Student: The target is a PTS sugar transporter from Bacillales, possibly just one domain of it: MVLNKSLAKVVVEINETANKFQSSIVIKTDDKTIDAKSILGLTYTVLNSQSFQVEIHGEDEEGAKRAMSHVFWKNNLPIELV

The starting antibody Fv, numbered sequentially along each chain, is: VH: DVQLQESGPSLVKPSQTLSLTCSVTGDTIRSVEWSWIRKFPGNRLEYMGYVSNSGKTFYNPSLKSRISITRDTSKNQYYLDLNSVTTEDTATYYCANNYLQYWGQGTLVTVSA VL: DIVLTQSPATLSVTPGNSVSLSCRASQSIDEFLHWYQQKSHESPRLLIKFVKILESGIPSRFSGSGSGTDFTLSINSVETEDFGMYFCQQDYDELPTFGGGTKLEIK

Predicted complex (target, then binder):
Amino acid sequence: MVLNKSLAKVVVEINETANKFQSSIVIKTDDKTIDAKSILGLTYTVLNSQSFQVEIHGEDEEGAKRAMSHVFWKNNLPIELV
Amino acid sequence: DVQLQESGPSLVKPSQTLSLTCSVTGDTIRSVEWSWIRKFPGNRLEYMGYVSNSGKTFYNPSLKSRISITRDTSKNQYYLDLNSVTTEDTATYYCANNYLQYWGQGTLVTVSA
Amino acid sequence: DIVLTQSPATLSVTPGNSVSLSCRASQSIDEFLHWYQQKSHESPRLLIKFVKILESGIPSRFSGSGSGTDFTLSINSVETEDFGMYFCQQDYDELPTFGGGTKLEIK
């Protein structure tokens, strides 16, 4: 389901998911790198990008990778874990 | 959209290695989690494993060291090797990706003497 | 392994009537439950992801509900092209598993 719904709802869901984890969660697009735990950075990135590379590092990184992959898939957003 | 196609032999003898190829076309930049699944006679589906874009693998514990999944990024292909097959490995084999969103058409492999 | 139990094994229905298919998980799987259709000689087709989110191109007569351990696929006003196998699938943990399937057939 694509947003004929508010992009704000998608951004909040991604941000809340990222903030559940201690791991560093970084989203890379064409020429931008942003922290998934930053709501402002996410808003711009989701509005302006069609592809996302997500880099995750930390002690809980396996859980974070799974959660981020699923929230992107749930919201019909492509993701590549790097 | 992503298109997947399995290829390989339709008949394998017991104790041999079953080797299959999945060829992937379309929007491959968005393709993740390069999986193999099989469907036994009687409609039971079994997830076999995946290889990730970074080359990490996960295998169903029931297949243990018999299974190997690898990829060739230059060809947009990934591969299944299943060692030491028995007649119980007779199934339709599917490749799939993006959390089982996209599936190939499947290929029946019969293990018979 | 997380076991998914589908019931009934076979469901006979007259086209135009509505049906519900059940999938029960051996433990809570949150919302990580997906539904597939497989017609004869075809590959599985994703119908619904995350319990209730309809895939693009799937008719609105399909819907999903449930949470935790009990999930339902509903088909409102079954059409002849709907006959076939239906599978639930979970990916809550790292090993995805499938239900045994429900065969939907013409009465």

Tutor: Every structure and binding outcome here is computed, not measured.

Student: Tell me what light K49M+Y92E+D93W does to affinity.

Tutor: It lowers predicted affinity sharply. In the starting design, light Lys49 lies against target Trp73 and hydrogen-bonds to its backbone and to target Asn76, while the backbones of light Tyr92 and Asp93 bond to target Arg66. Methionine cannot replace lysine's bonds, a plausible cost, but the variant has no reliable pose.

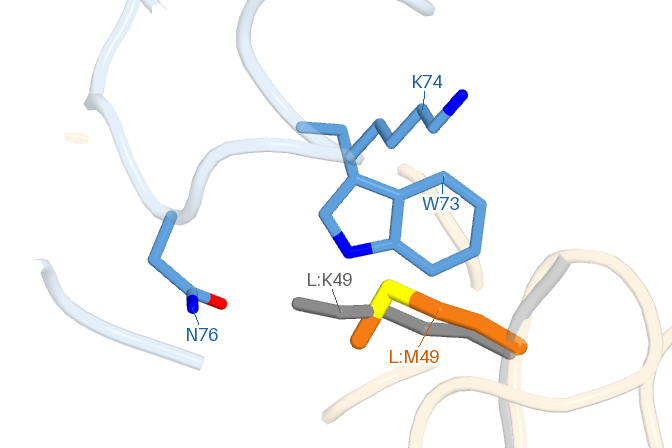
Light K49M overlaid on the earlier pose near target Trp73, Lys74 and Asn76, with the old side chain gray, the new orange and the target blue. Dashes in these pictures mark polar contacts in a single prediction; the text counts only contacts that most of the models share.

Student: Is light K49F+D93Q worth synthesizing for tighter binding?

Tutor: No, it is predicted to bind far worse, again with no dependable placement. Phenylalanine also lacks the amine of light Lys49, which suggests those hydrogen bonds matter, though both rounds change light Asp93 too.

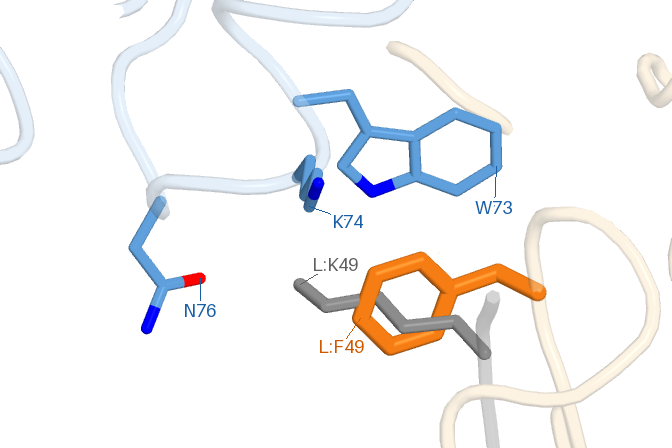
Light K49F beside target Trp73, Lys74 and Asn76.

Student: Consider light F32L+D91Y. Does it raise, lower or preserve binding?

Tutor: It lowers predicted binding greatly, leaving the pose uncertain. Both original residues press on target His70, and light Asp91 hydrogen-bonds to it. Trading a ring for leucine and a small acid for bulky tyrosine may disrupt that fit.

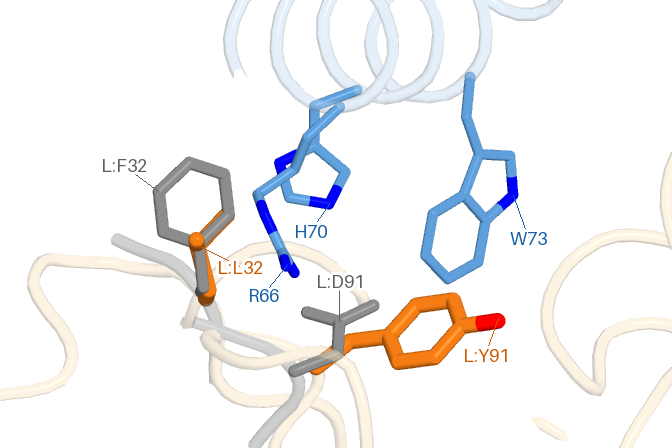
Light F32L+D91Y near target Arg66, His70 and Trp73.

Student: True or false: heavy Y99M with light I53D+D93Y weakens binding.

Tutor: True, and by a lot in the prediction, which finds no convincing pose. Heavy Tyr99 bonds to target Ser69 and rests on target Trp73, while light Ile53 leans on target Lys74. Losing the ring or that nonpolar contact could be responsible.

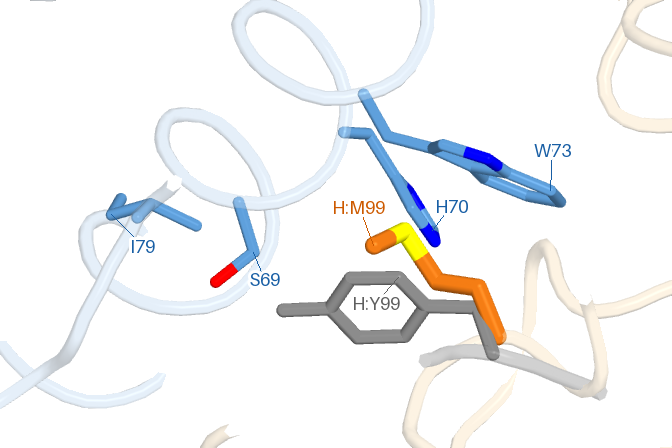
Heavy Y99M overlaid on the earlier pose near target Ser69, His70, Trp73 and Ile79.

Student: Describe the change in predicted affinity from light E31W+H34V.

Tutor: It falls steeply, and the docking is unresolved. Light Glu31 forms a salt bridge with target Lys74, and light His34 sits against target Trp73. Tryptophan has no charge to offer, and valine may be too short.

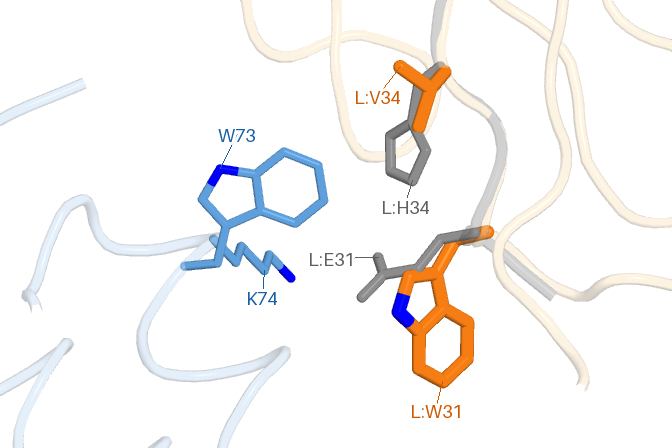
Light E31W+H34V overlaid on the earlier pose near target Trp73 and Lys74.

Student: After heavy R30S+Y99F with light D93G, how well does it bind?

Tutor: Better, by prediction, so this becomes the incumbent. Heavy position 30 trades contact with target Pro78 for a hydrogen bond to the backbone of target Ile79. Heavy Phe99 loses the hydroxyl's bond but nestles against target Ser69, His70 and Trp73, suggesting the ring is what counts. Light positions 92 and 93 release target Arg66, while heavy Ile29 meets target Glu80 and light Leu46 meets target Trp73. No single mutation can take the credit.

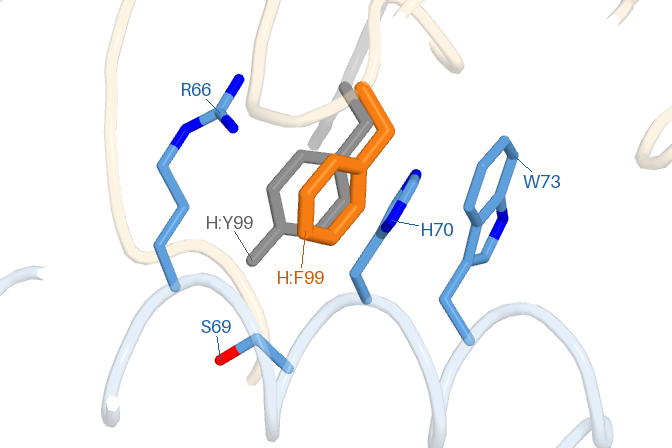
Heavy Y99F near target Arg66, Ser69, His70 and Trp73, with the old binder overlaid on the new pose.

Student: Tell me what heavy V32D with light F50I does to affinity.

Tutor: It reduces predicted affinity substantially. Heavy Val32 touches target Leu81, a greasy neighbor that aspartate abandons. Light Ile50 keeps target Trp73 and Lys74 but misses target His70, which the longer phenylalanine reaches. Heavy Ile29 and Ser30 lose their contacts too.

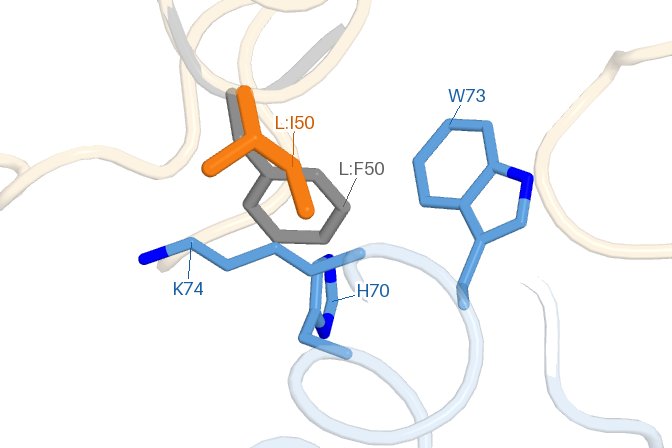
Light F50I near target His70, Trp73 and Lys74, with the old binder overlaid on the new pose.

Student: Is heavy S30T with light E31V+H34S worth making?

Tutor: No, expect much weaker binding, with no trustworthy pose. Threonine keeps the hydroxyl of heavy Ser30, so I suspect the light mutations, which again remove the acid facing target Lys74 and the ring against target Trp73. Those two losses are never separated.

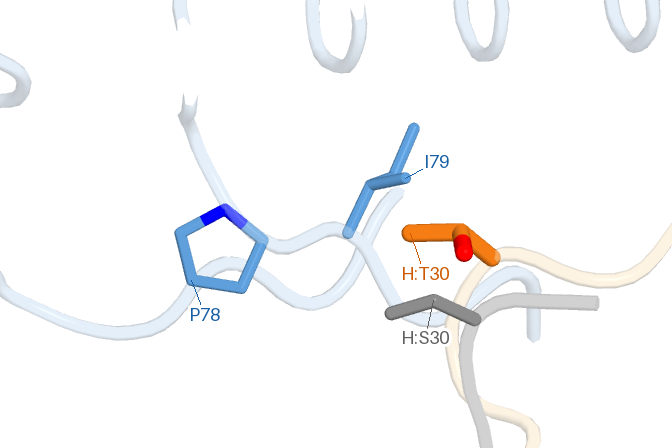
Heavy S30T beside target Pro78 and Ile79.

Student: Consider heavy I29K+K56Y with light E31D. Which way does binding move?

Tutor: Predicted binding rises, making this the incumbent. Light Asp31 keeps the salt bridge to target Lys74 and, being shorter, no longer crowds the like-charged target Glu13, which may help. Heavy Tyr56 rests on target Glu62 as lysine did, while heavy Lys29 only grazes target Ile79 and Glu80. Heavy Val32 gains target Ser69 and heavy Tyr50 gains target Arg66, though heavy Ser30's bond lapses. The gain belongs to the set.

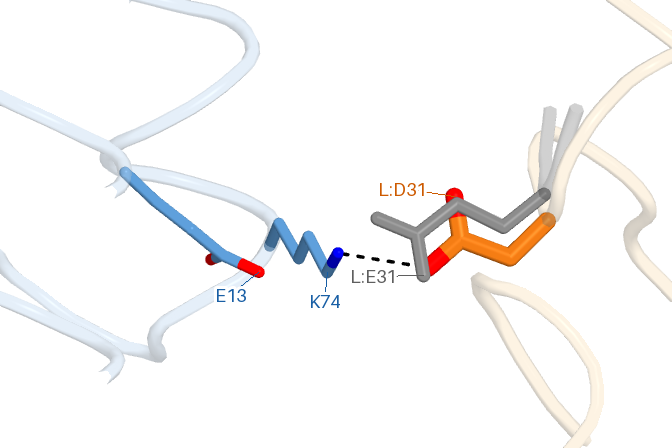
Light E31D near target Glu13 and Lys74.

Student: True or false: heavy Y56I with light P96S weakens binding.

Tutor: False; predicted binding barely shifts, and the incumbent stays. Heavy Ile56 still lies against target Glu62, so a ring seems optional there. Light position 96 has no lasting target contact either way.

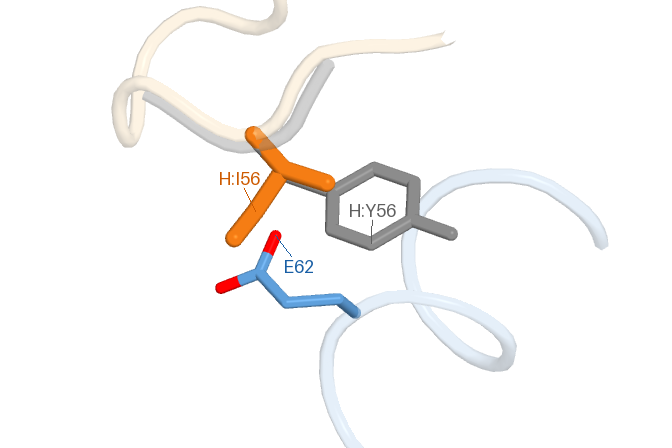
Heavy Y56I beside target Glu62.

Student: Describe the change in predicted affinity from heavy F99Y with light D91S.

Tutor: It drops a long way, and no pose is convincing. The starting design accommodates heavy Tyr99, so suspicion leans toward light Ser91, perhaps too short to keep aspartate's hydrogen bond to target His70.

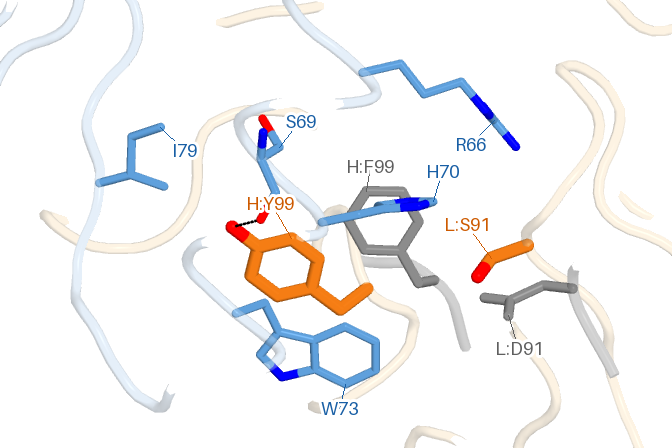
Heavy F99Y and light D91S near target Arg66, Ser69, His70, Trp73 and Ile79.

Student: After light E55M+P96S, how well does it bind?

Tutor: The prediction is better than before, and this becomes the incumbent. Light Glu55 only brushes target Trp73, neither new residue steadily touches the target, and light Lys52 now approaches the like-charged target Lys9. The contacts don't explain the gain.

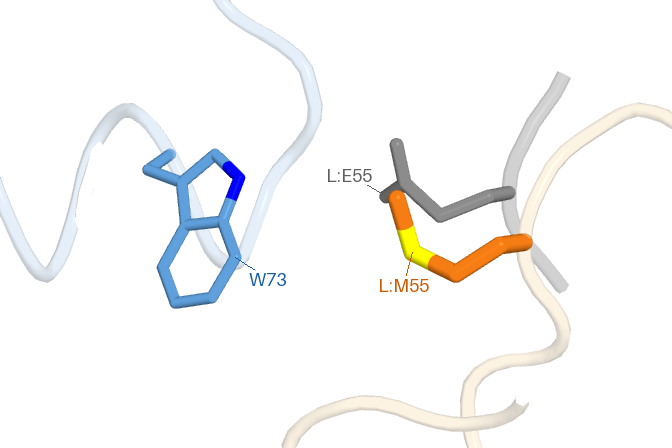
Light E55M near target Trp73.

Student: Tell me what heavy K29L+Y50R+F99K does to affinity.

Tutor: It cuts predicted affinity severely. Heavy Arg50 replaces a neutral ring with positive charge beside target Arg66, a likely repulsion. Heavy Lys99 keeps target Trp73 but loses phenylalanine's contacts with target Ser69 and His70. Heavy position 29 stays peripheral.

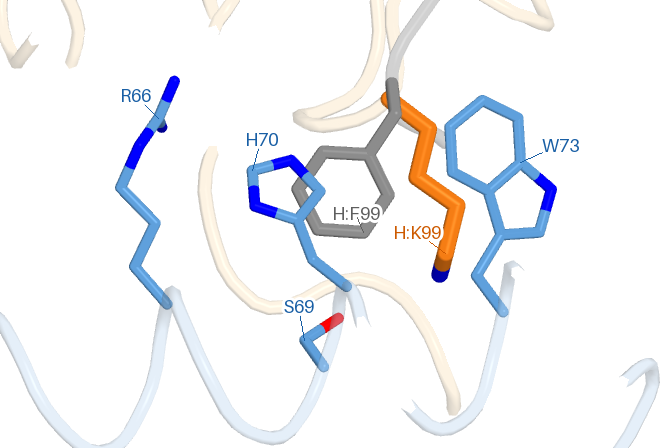
Heavy F99K near target Arg66, Ser69, His70 and Trp73.

Student: Is heavy V32I+F99S worth synthesizing?

Tutor: No, its modelled binding is far weaker. Heavy Ile32 retains valine's contacts with target Ser69 and Leu81, whereas little heavy Ser99 reaches only target Trp73. The missing ring is again the likelier cause.

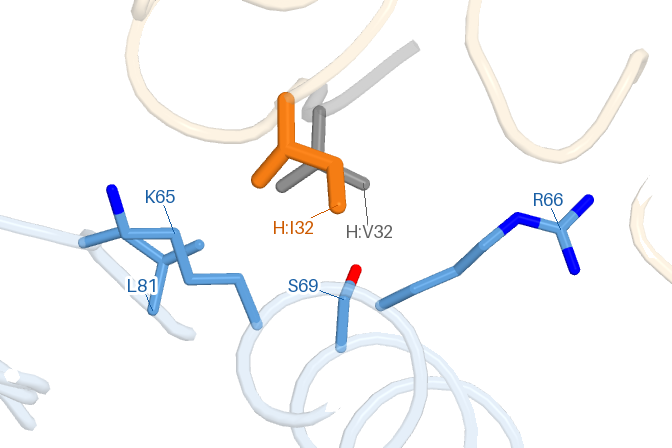
Heavy V32I near target Lys65, Arg66, Ser69 and Leu81.

Student: Consider heavy Y56D+N98Y with light G93Y. Is binding raised, lowered or preserved?

Tutor: Lowered considerably, in the prediction. Heavy Asn98 hardly reaches target Trp73, whereas heavy Tyr98 bonds to target Arg66 and touches target His70. Light Tyr93 adds a backbone bond to that arginine. But heavy Asp56 puts an acid beside target Glu62, and heavy Ser54's bond to that glutamate disappears, as do contacts from heavy Val32 and Tyr50. Repulsion and displacement may outweigh the additions.

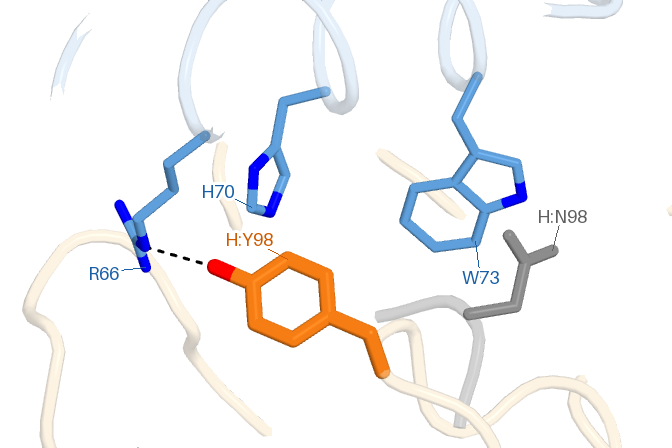
Heavy N98Y near target Arg66, His70 and Trp73.

Student: True or false: light F50W+E94V weakens binding.

Tutor: True, it is predicted to be much weaker. Light Trp50 still covers target His70, Trp73 and Lys74, and light position 94 only skims target Arg66 either way. Yet light Phe32 loses target His70, light Lys49 loses target Lys74 and heavy Val32 loses target Ser69. The larger ring may nudge its neighbors away.

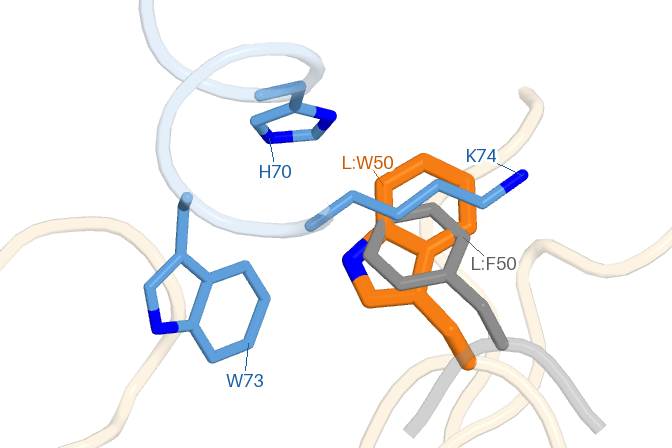
Light F50W near target His70, Trp73 and Lys74.

Student: Which design is best overall?

Tutor: The incumbent from round 12, carrying heavy I29K+R30S+K56Y+Y99F and light E31D+E55M+D93G+P96S. It has a confidently modelled interface and far better predicted binding than the start: VH: DVQLQESGPSLVKPSQTLSLTCSVTGDTKSSVEWSWIRKFPGNRLEYMGYVSNSGYTFYNPSLKSRISITRDTSKNQYYLDLNSVTTEDTATYYCANNFLQYWGQGTLVTVSA VL: DIVLTQSPATLSVTPGNSVSLSCRASQSIDDFLHWYQQKSHESPRLLIKFVKILMSGIPSRFSGSGSGTDFTLSINSVETEDFGMYFCQQDYGELSTFGGGTKLEIK

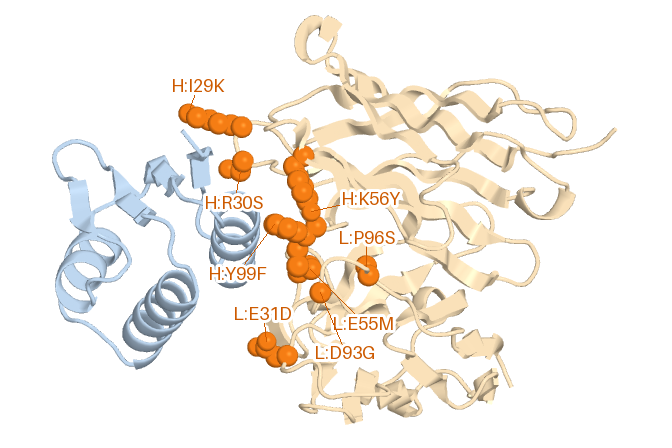
The final complex, with the target pale blue, the binder pale orange and side chains that differ from the start as orange spheres.

Student: What does this target want from a binder?

Tutor: The predictions favor a close, largely aromatic fit around the helical stretch bearing target Ser69, His70, Trp73 and Lys74. It comes from phenylalanines at heavy 99, light 32 and light 50, supported by light His34, Leu46 and Ile53. Polar partners complete it: light Asp31 for target Lys74, light Asp91 for target His70, light Lys49 for target Asn76 and the backbone of target Trp73, and heavy Glu33 for target Arg66. Toward the edge, they favor nonpolar heavy Val32 against target Leu81, small polar heavy Ser30 by target Ile79, and tyrosine or isoleucine at heavy 56.

They disfavor removing those polar partners, dropping the ring at heavy 99, resizing light Phe50, and placing like charges beside target Arg66 or Glu62. Since every round combines mutations, each single-position preference remains an inference.